# Exploring side chains in a minibinder for an HxlR-type protein

The target is a bacterial HTH hxlR-type domain-containing protein: MRWEELDQQPCSLARTLAVIGDRWTLLVLRECFLGVRRFEMFEQRLGITRHILTDRLKKLVHHDVLYKSPYQEKPVREEYRLTEKGLDLHPVILSLVRWGDTYMADERGAPVVHIHKSCGEVMHPVTVCSECGEPIGARDVRVQTGDAWANQAGQDPLPNANPAD

The starting binder has 69 residues: NRDYEDTVYDRLLDAMLAAEKGEDPEEALAALRAAVRQLGEDYGVPPEETEEMEQEAVAHLEEHIASLQ

In silico complex, binder last:
């Protein structure tokens, strides 16, 4: 199965990876959340080639994660801004950074500190249940088939409803 | 000239998106060539630099168009 065919799969993670499933796309998104908007700054900060950067920005615009917005008229120059859809990727990026800070940071500590605007404290992301608000880890969630699976005749059952056990 | 080059890549990205929406490849290529040349005049860029940027941008768009087949 080709990488570009992932968006046609029933798996939501596979469909997501068709959009953000490479290191350059994730790094470009991180720069967007740090306030970078202009082509030159992405190139300078990441050391990415113009060829690769153009392809990644085009993909993010195509999928409505970014949009182009003019900031100069003569000649017209545009910058890349996060859509509401793109903003919803922030918790994903923040969680990846947290994992990296936890397991891969050297003795100098985390390179970026996140401050919660309302309480003023240094923070990290916590995943909570949408129904009761309790923090959840891998051992707190079981899986079962949903409507998309049940509507596909002849599908095998899930291999393990409690995979982290 | 960094500003010129960045602006060319913005136009290339626009052309790539237009090709994905079904614009005639020959029209997309012609529009990109015209845009790169006009930007060269607007920024006062030497003809050699404009020609190099045009060849690079067109090659990139041609590669993208081929990937859509």
């Amino acid at each position: 199965m080709r990488w570009e065919e992932l968006d046609q799969q029933p798996c939501s993670l596979a469909r997501t990876l068709a959009v953000i499933g490479d290191r350059w796309t994730l790094l470009v998104l991180r720069e967007c959340f740090l306030g970078v908007r202009r082509f030159e700054m992405f190139e300078q900060r990441l050391g990415i080639t113009r060829h690769i950067l153009t392809d990644r920005l085009k993909k993010l615009v195509h999928h409505d994660v970014l949009y182009k917005s003019p900031y100069q008229e003569k000649p017209v120059r545009e910058e890349y801004r996060l859509t509401e859809k793109g903003l919803d990727l922030h918790p994903v990026i923040l969680s990846l950074v947290r994992w990296g800070d936890t397991y891969m940071a050297d003795e100098r500590g985390a390179p970026v500190v996140h401050i919660h605007k309302s309480c003023g404290e240094v923070m990290h992301p916590v995943t909570v249940c949408s129904e009761c608000g309790e923090p959840i880890g891998a051992r707190d969630v079981r899986v079962q088939t949903g409507d998309a699976w049940a509507n596909q005749a002849g599908q095998d059952p899930l291999p393990n409803a409690n995979p982290a056990d | 000239n960094r500003d010129y080059e960045d602006t060319v890549y913005d136009r290339l990205l626009d052309a790539m998106l237009a090709a994905e929406k079904g614009e005639d490849p020959e029209e997309a290529l012609a529009a990109l060539r015209a845009a790169v040349r006009q930007l060269g005049e607007d920024y006062g860029v030497p003809p050699e630099e404009t020609e190099e940027m045009e060849q690079e941008a067109v090659a990139h768009l041609e590669e993208h168009i081929a990937s859509l087949q």

The target site includes helical residues such as F39, E40, R50, H51, T54, K58 and H62, strand residues K68, R77, E78 and Y80, and a loop carrying P75 and V76. The binder meets it mostly with helix 1, while helix 2 reaches the loop and helix 3 lies by target H51.

Every structure and outcome here is computed, and none is measured. Each variant is compared with its parent, the best design up to that point.

## E20F

Can phenylalanine replace binder E20, which packs against target K58, forms a salt bridge with it and hydrogen-bonds to H62? The calculation strongly disfavors the change and finds no reliable binding mode. A phenyl ring can make neither polar bond, which probably explains the loss.

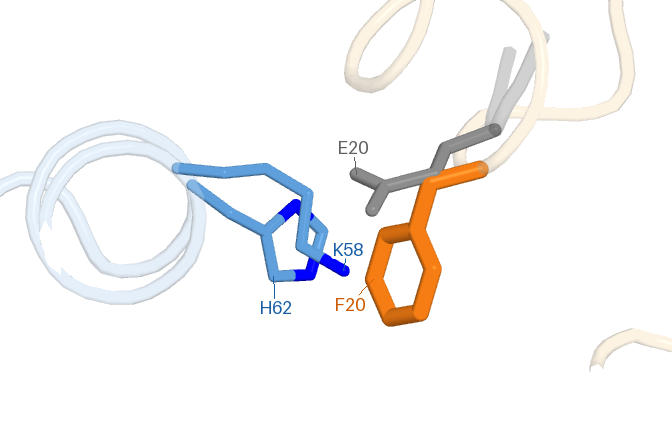
E20F beside target K58 and H62, with the old side chain gray, the new one orange and target residues blue. Only one of the repeated predictions is pictured each time, with dashes for its possible hydrogen bonds; the discussion ignores those that don't recur across predictions.

## D3E, L17W and Y43F

What happens when three contacts change together? Binder D3 pairs with target R77, L17 rests on K58, V61 and H62, and Y43 lies against P75. The variant scores far below the parent, and its placement is uncertain. Tryptophan may crowd the leucine's space, but no single change can be blamed.

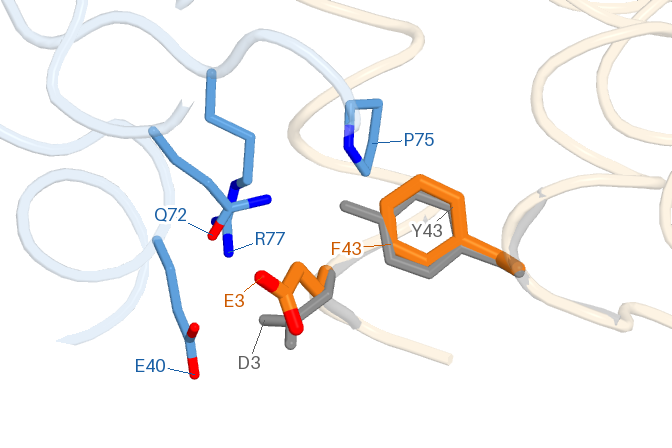
D3E and Y43F, overlaid on the parent's pose, with target E40, Q72, P75 and R77.

## R11L

Does leucine suit the position of binder R11, which hydrogen-bonds to the backbone of target V76? This change is disfavored. L11 finds no lasting partner, and binder L39 loses its packing on P75, so the arginine may help hold the binder against the loop.

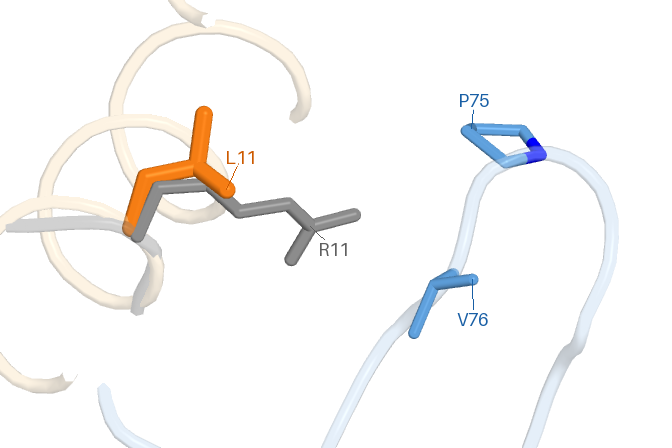
R11L near target P75 and V76.

## E63T

Binder E63 hydrogen-bonds to target H51, so can a shorter polar residue do the job? Threonine scores below the parent. Although binder L13 gains packing on target T54, T63 makes no stable contact, presumably because it cannot reach the histidine.

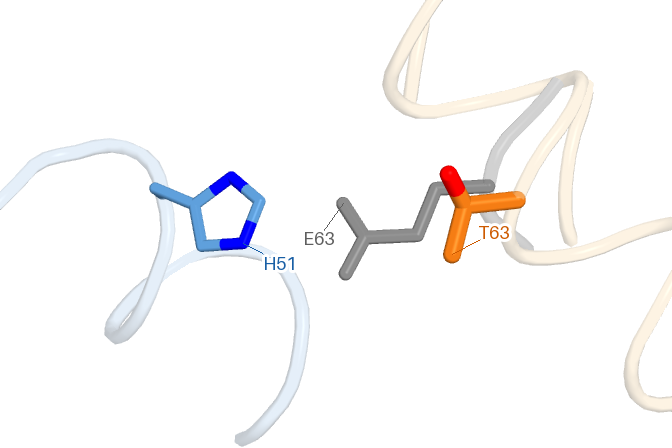
E63T near target H51.

## E63I

What about isoleucine in place of that same H51 partner? It is heavily disfavored, and the complex cannot be modelled with confidence. Both replacements remove the glutamate's hydrogen bond, and a fully nonpolar group may suit this spot even less.

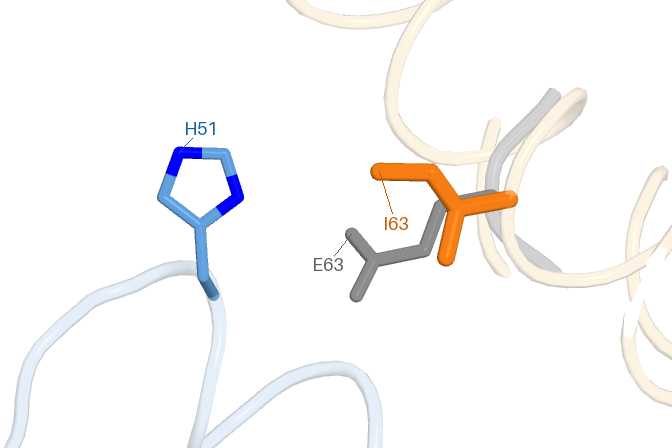
E63I near target H51.

## L39F

Is there room for a ring where binder L39 packs against target P75? The variant falls far below the parent, with no dependable docking. Aromatic rings often pair well with proline, but this one may be too bulky to fit.

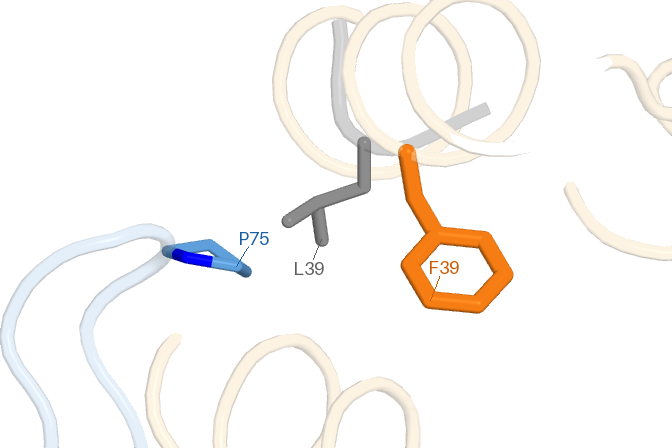
L39F, overlaid on the parent's pose, with target P75.

## L17Q

How does glutamine fare where binder L17 lies across target K58, V61 and H62? The calculation disfavors it sharply and leaves the binder's position unresolved. Valine and the carbon chain of lysine offer a greasy surface, which an amide probably covers poorly.

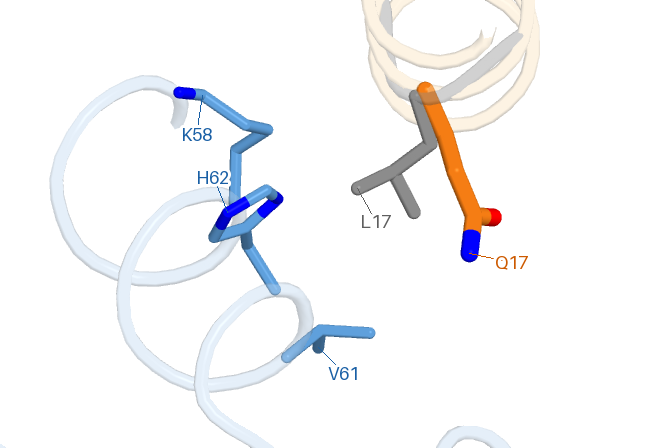
L17Q, overlaid on the parent's pose, with target K58, V61 and H62.

## L12N

Can asparagine stand in for binder L12, which touches target T54? It scores much lower than the parent, and no convincing complex emerges. That small contact hardly explains the drop, so leucine may also support the binder's own fold.

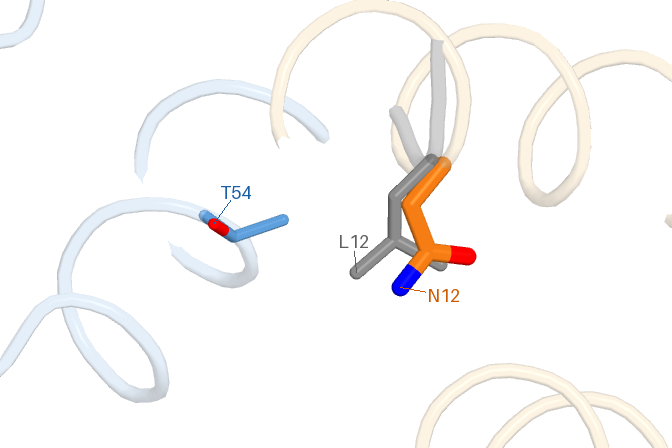
L12N near target T54.

## H60A

What if alanine replaces binder H60, which packs on target H51 and T54 and hydrogen-bonds to D55? The calculation favors the change, and this variant becomes the parent.

A60 has no consistent target contact, but its surroundings shift. Binder L13 takes over from L12 on target T54, while binder D42 meets P75 and binder H64 meets K58. The smaller side chain may let the helices settle differently.

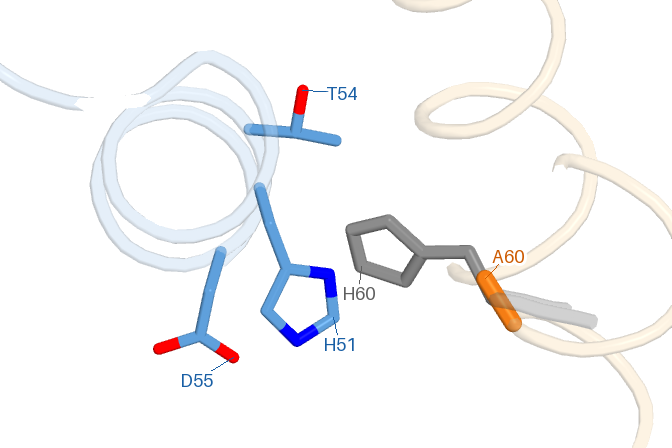
H60A near target H51, T54 and D55.

## D3E

Does extra length matter at binder D3, which packs and forms a salt bridge with target R77? The variant scores about level with the parent, which stays. Glutamate keeps both interactions. This hints that L17W or Y43F caused the earlier triple variant's drop, though the parent was different then.

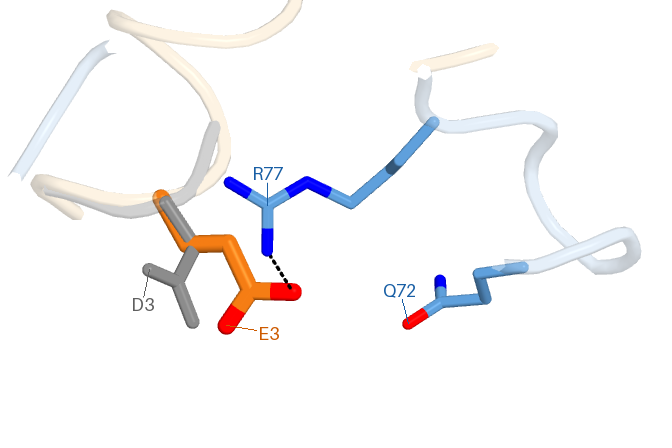
D3E near target Q72 and R77.

## T7A, E20D and A60H

How do two smaller residues combine with the return of histidine 60? In the parent, binder T7 hydrogen-bonds to target R77, E20 engages K58 and H62, and A60 has no regular partner. The combination scores above the parent, and all three changes carry forward.

A7 packs on R77, D20 keeps both polar bonds and adds packing on H62, and H60 regains its old contacts. Binder D10 switches its salt bridge from target K68 to R77 and hydrogen-bonds to the E78 backbone. No one change can take the credit, but H60 is evidently compatible with a higher-scoring design.

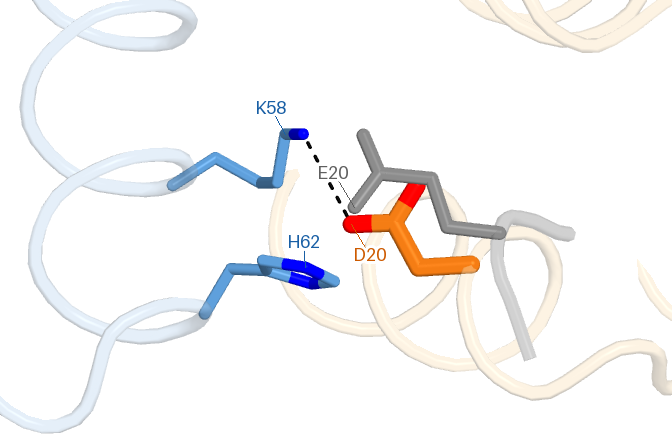
E20D beside target K58 and H62.

## L13I

Does the position of a branch matter at binder L13, which sits against target L57, K58 and Y80? Isoleucine is favored by the calculation and enters the parent.

I13 keeps those contacts and adds T54, suggesting that its shape fits this patch more closely. Binder D3 and D6 also gain salt bridges to target R77, while D6 gives up one with R50.

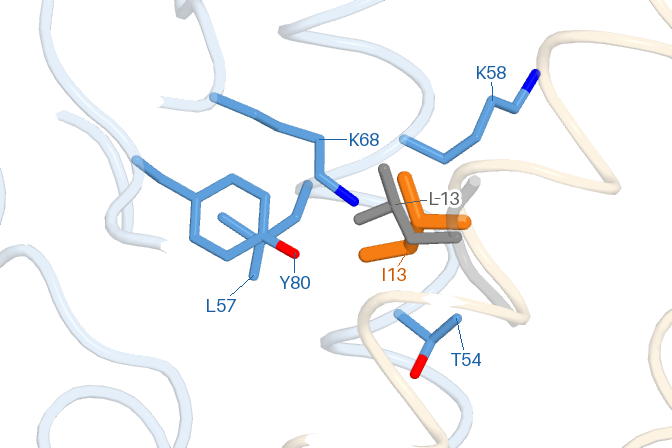
L13I among target T54, L57, K58, K68 and Y80.

## D6A, Y9G and I13L

What follows from trimming two side chains and restoring leucine 13? Binder D6 packs on target F39 and E40 and pairs with R77, Y9 covers F39 and R50, and I13 touches T54, L57, K58 and Y80. Together the changes score below the parent.

A6 loses the salt bridge, G9 only grazes F39 and T54, and L13 lets go of T54. Glycine also tends to weaken helices. Any of these could contribute, including the reversal of the previous gain.

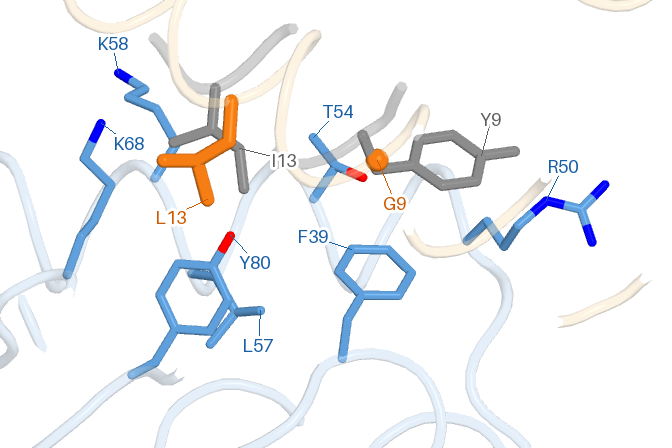
I13L and Y9G with target F39, R50, T54, L57, K58, K68 and Y80.

## A7S

Does a hydroxyl make a difference at binder A7, which now only brushes target R77? The calculation shows no real preference, so alanine stays. S7 lightly touches V76 and R77, and binder D10 loses its bond to the E78 backbone. Position 7 seems peripheral.

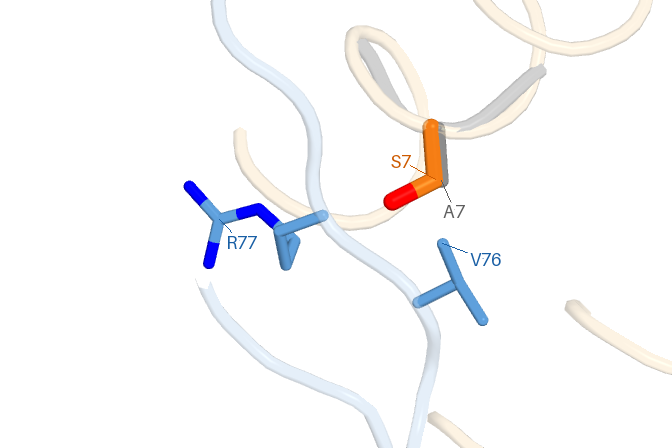
A7S near target V76 and R77.

## Y43N

Does binder Y43 need its ring to pack against target P75? Asparagine scores roughly the same, and the parent is kept. N43 still touches the proline, as binder D3 and A7 now do, and D3 hydrogen-bonds to target Q72. These contacts may offset the missing ring.

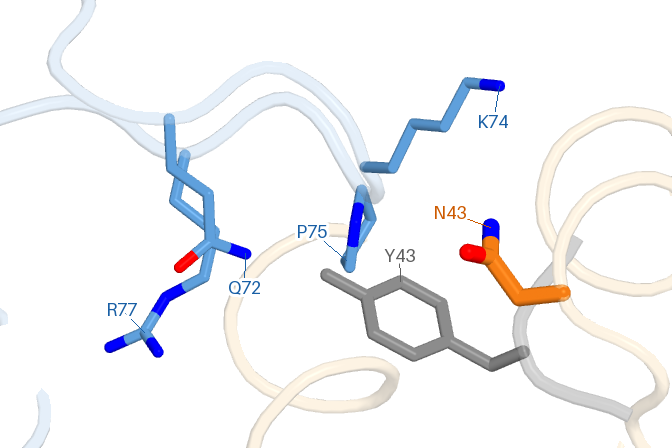
Y43N with target Q72, K74, P75 and R77.

## D10R

What does reversing a charge do at binder D10? It forms a salt bridge with target R77 and hydrogen bonds involving K68, Y80 and the E78 backbone, though it lies near E78's negative charge. Arginine is strongly disfavored, leaving no trustworthy model of the complex. A long cation between K68 and R77 probably disrupts this network.

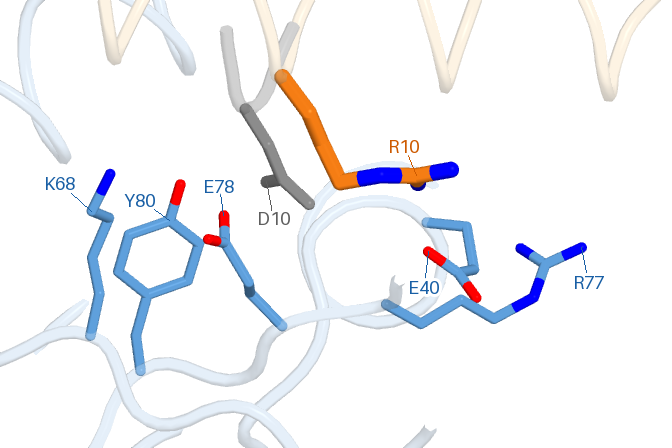
D10R among target E40, K68, R77, E78 and Y80.

## What this target wants from a binder

The best design is the variant that introduced L13I: NRDYEDAVYDRLIDAMLAADKGEDPEEALAALRAAVRQLGEDYGVPPEETEEMEQEAVAHLEEHIASLQ

It differs from the start by T7A, L13I and E20D, scores far above it, and has a confidently predicted interface.

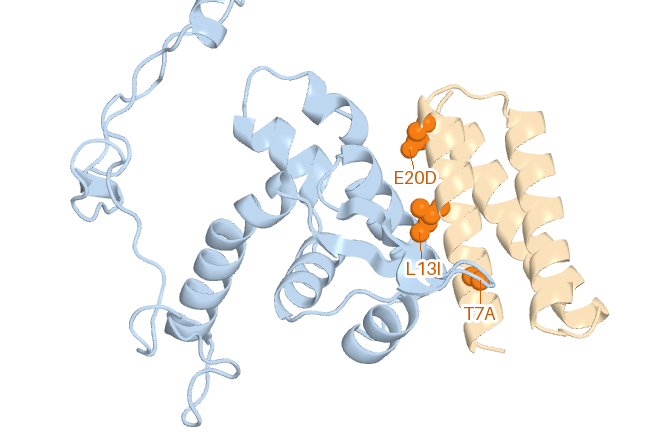
The final complex, with the target pale blue, the binder pale orange and side chains that differ from the start as orange spheres.

The predictions favor an aliphatic face on binder helix 1, with isoleucine at 13 against target T54, L57, K58 and Y80, leucine at 17 over V61, and leucine at 12. Binder Y9 covers target F39 and R50, although it was never changed alone.

Around that face, they favor acids: binder D10 facing target R77 and Y80, an acid at 20 for K58 and H62, and E63 for H51. Near the target's loop, they prefer binder R11 to leucine and L39 to phenylalanine. Binder positions 3, 7 and 43 tolerate the single changes tried, and the best residue at 60 may depend on the rest of the design.

The calculations argue against polar amides at binder positions 12 and 17, phenylalanine at 20 or 39, threonine or isoleucine at 63, and arginine at 10.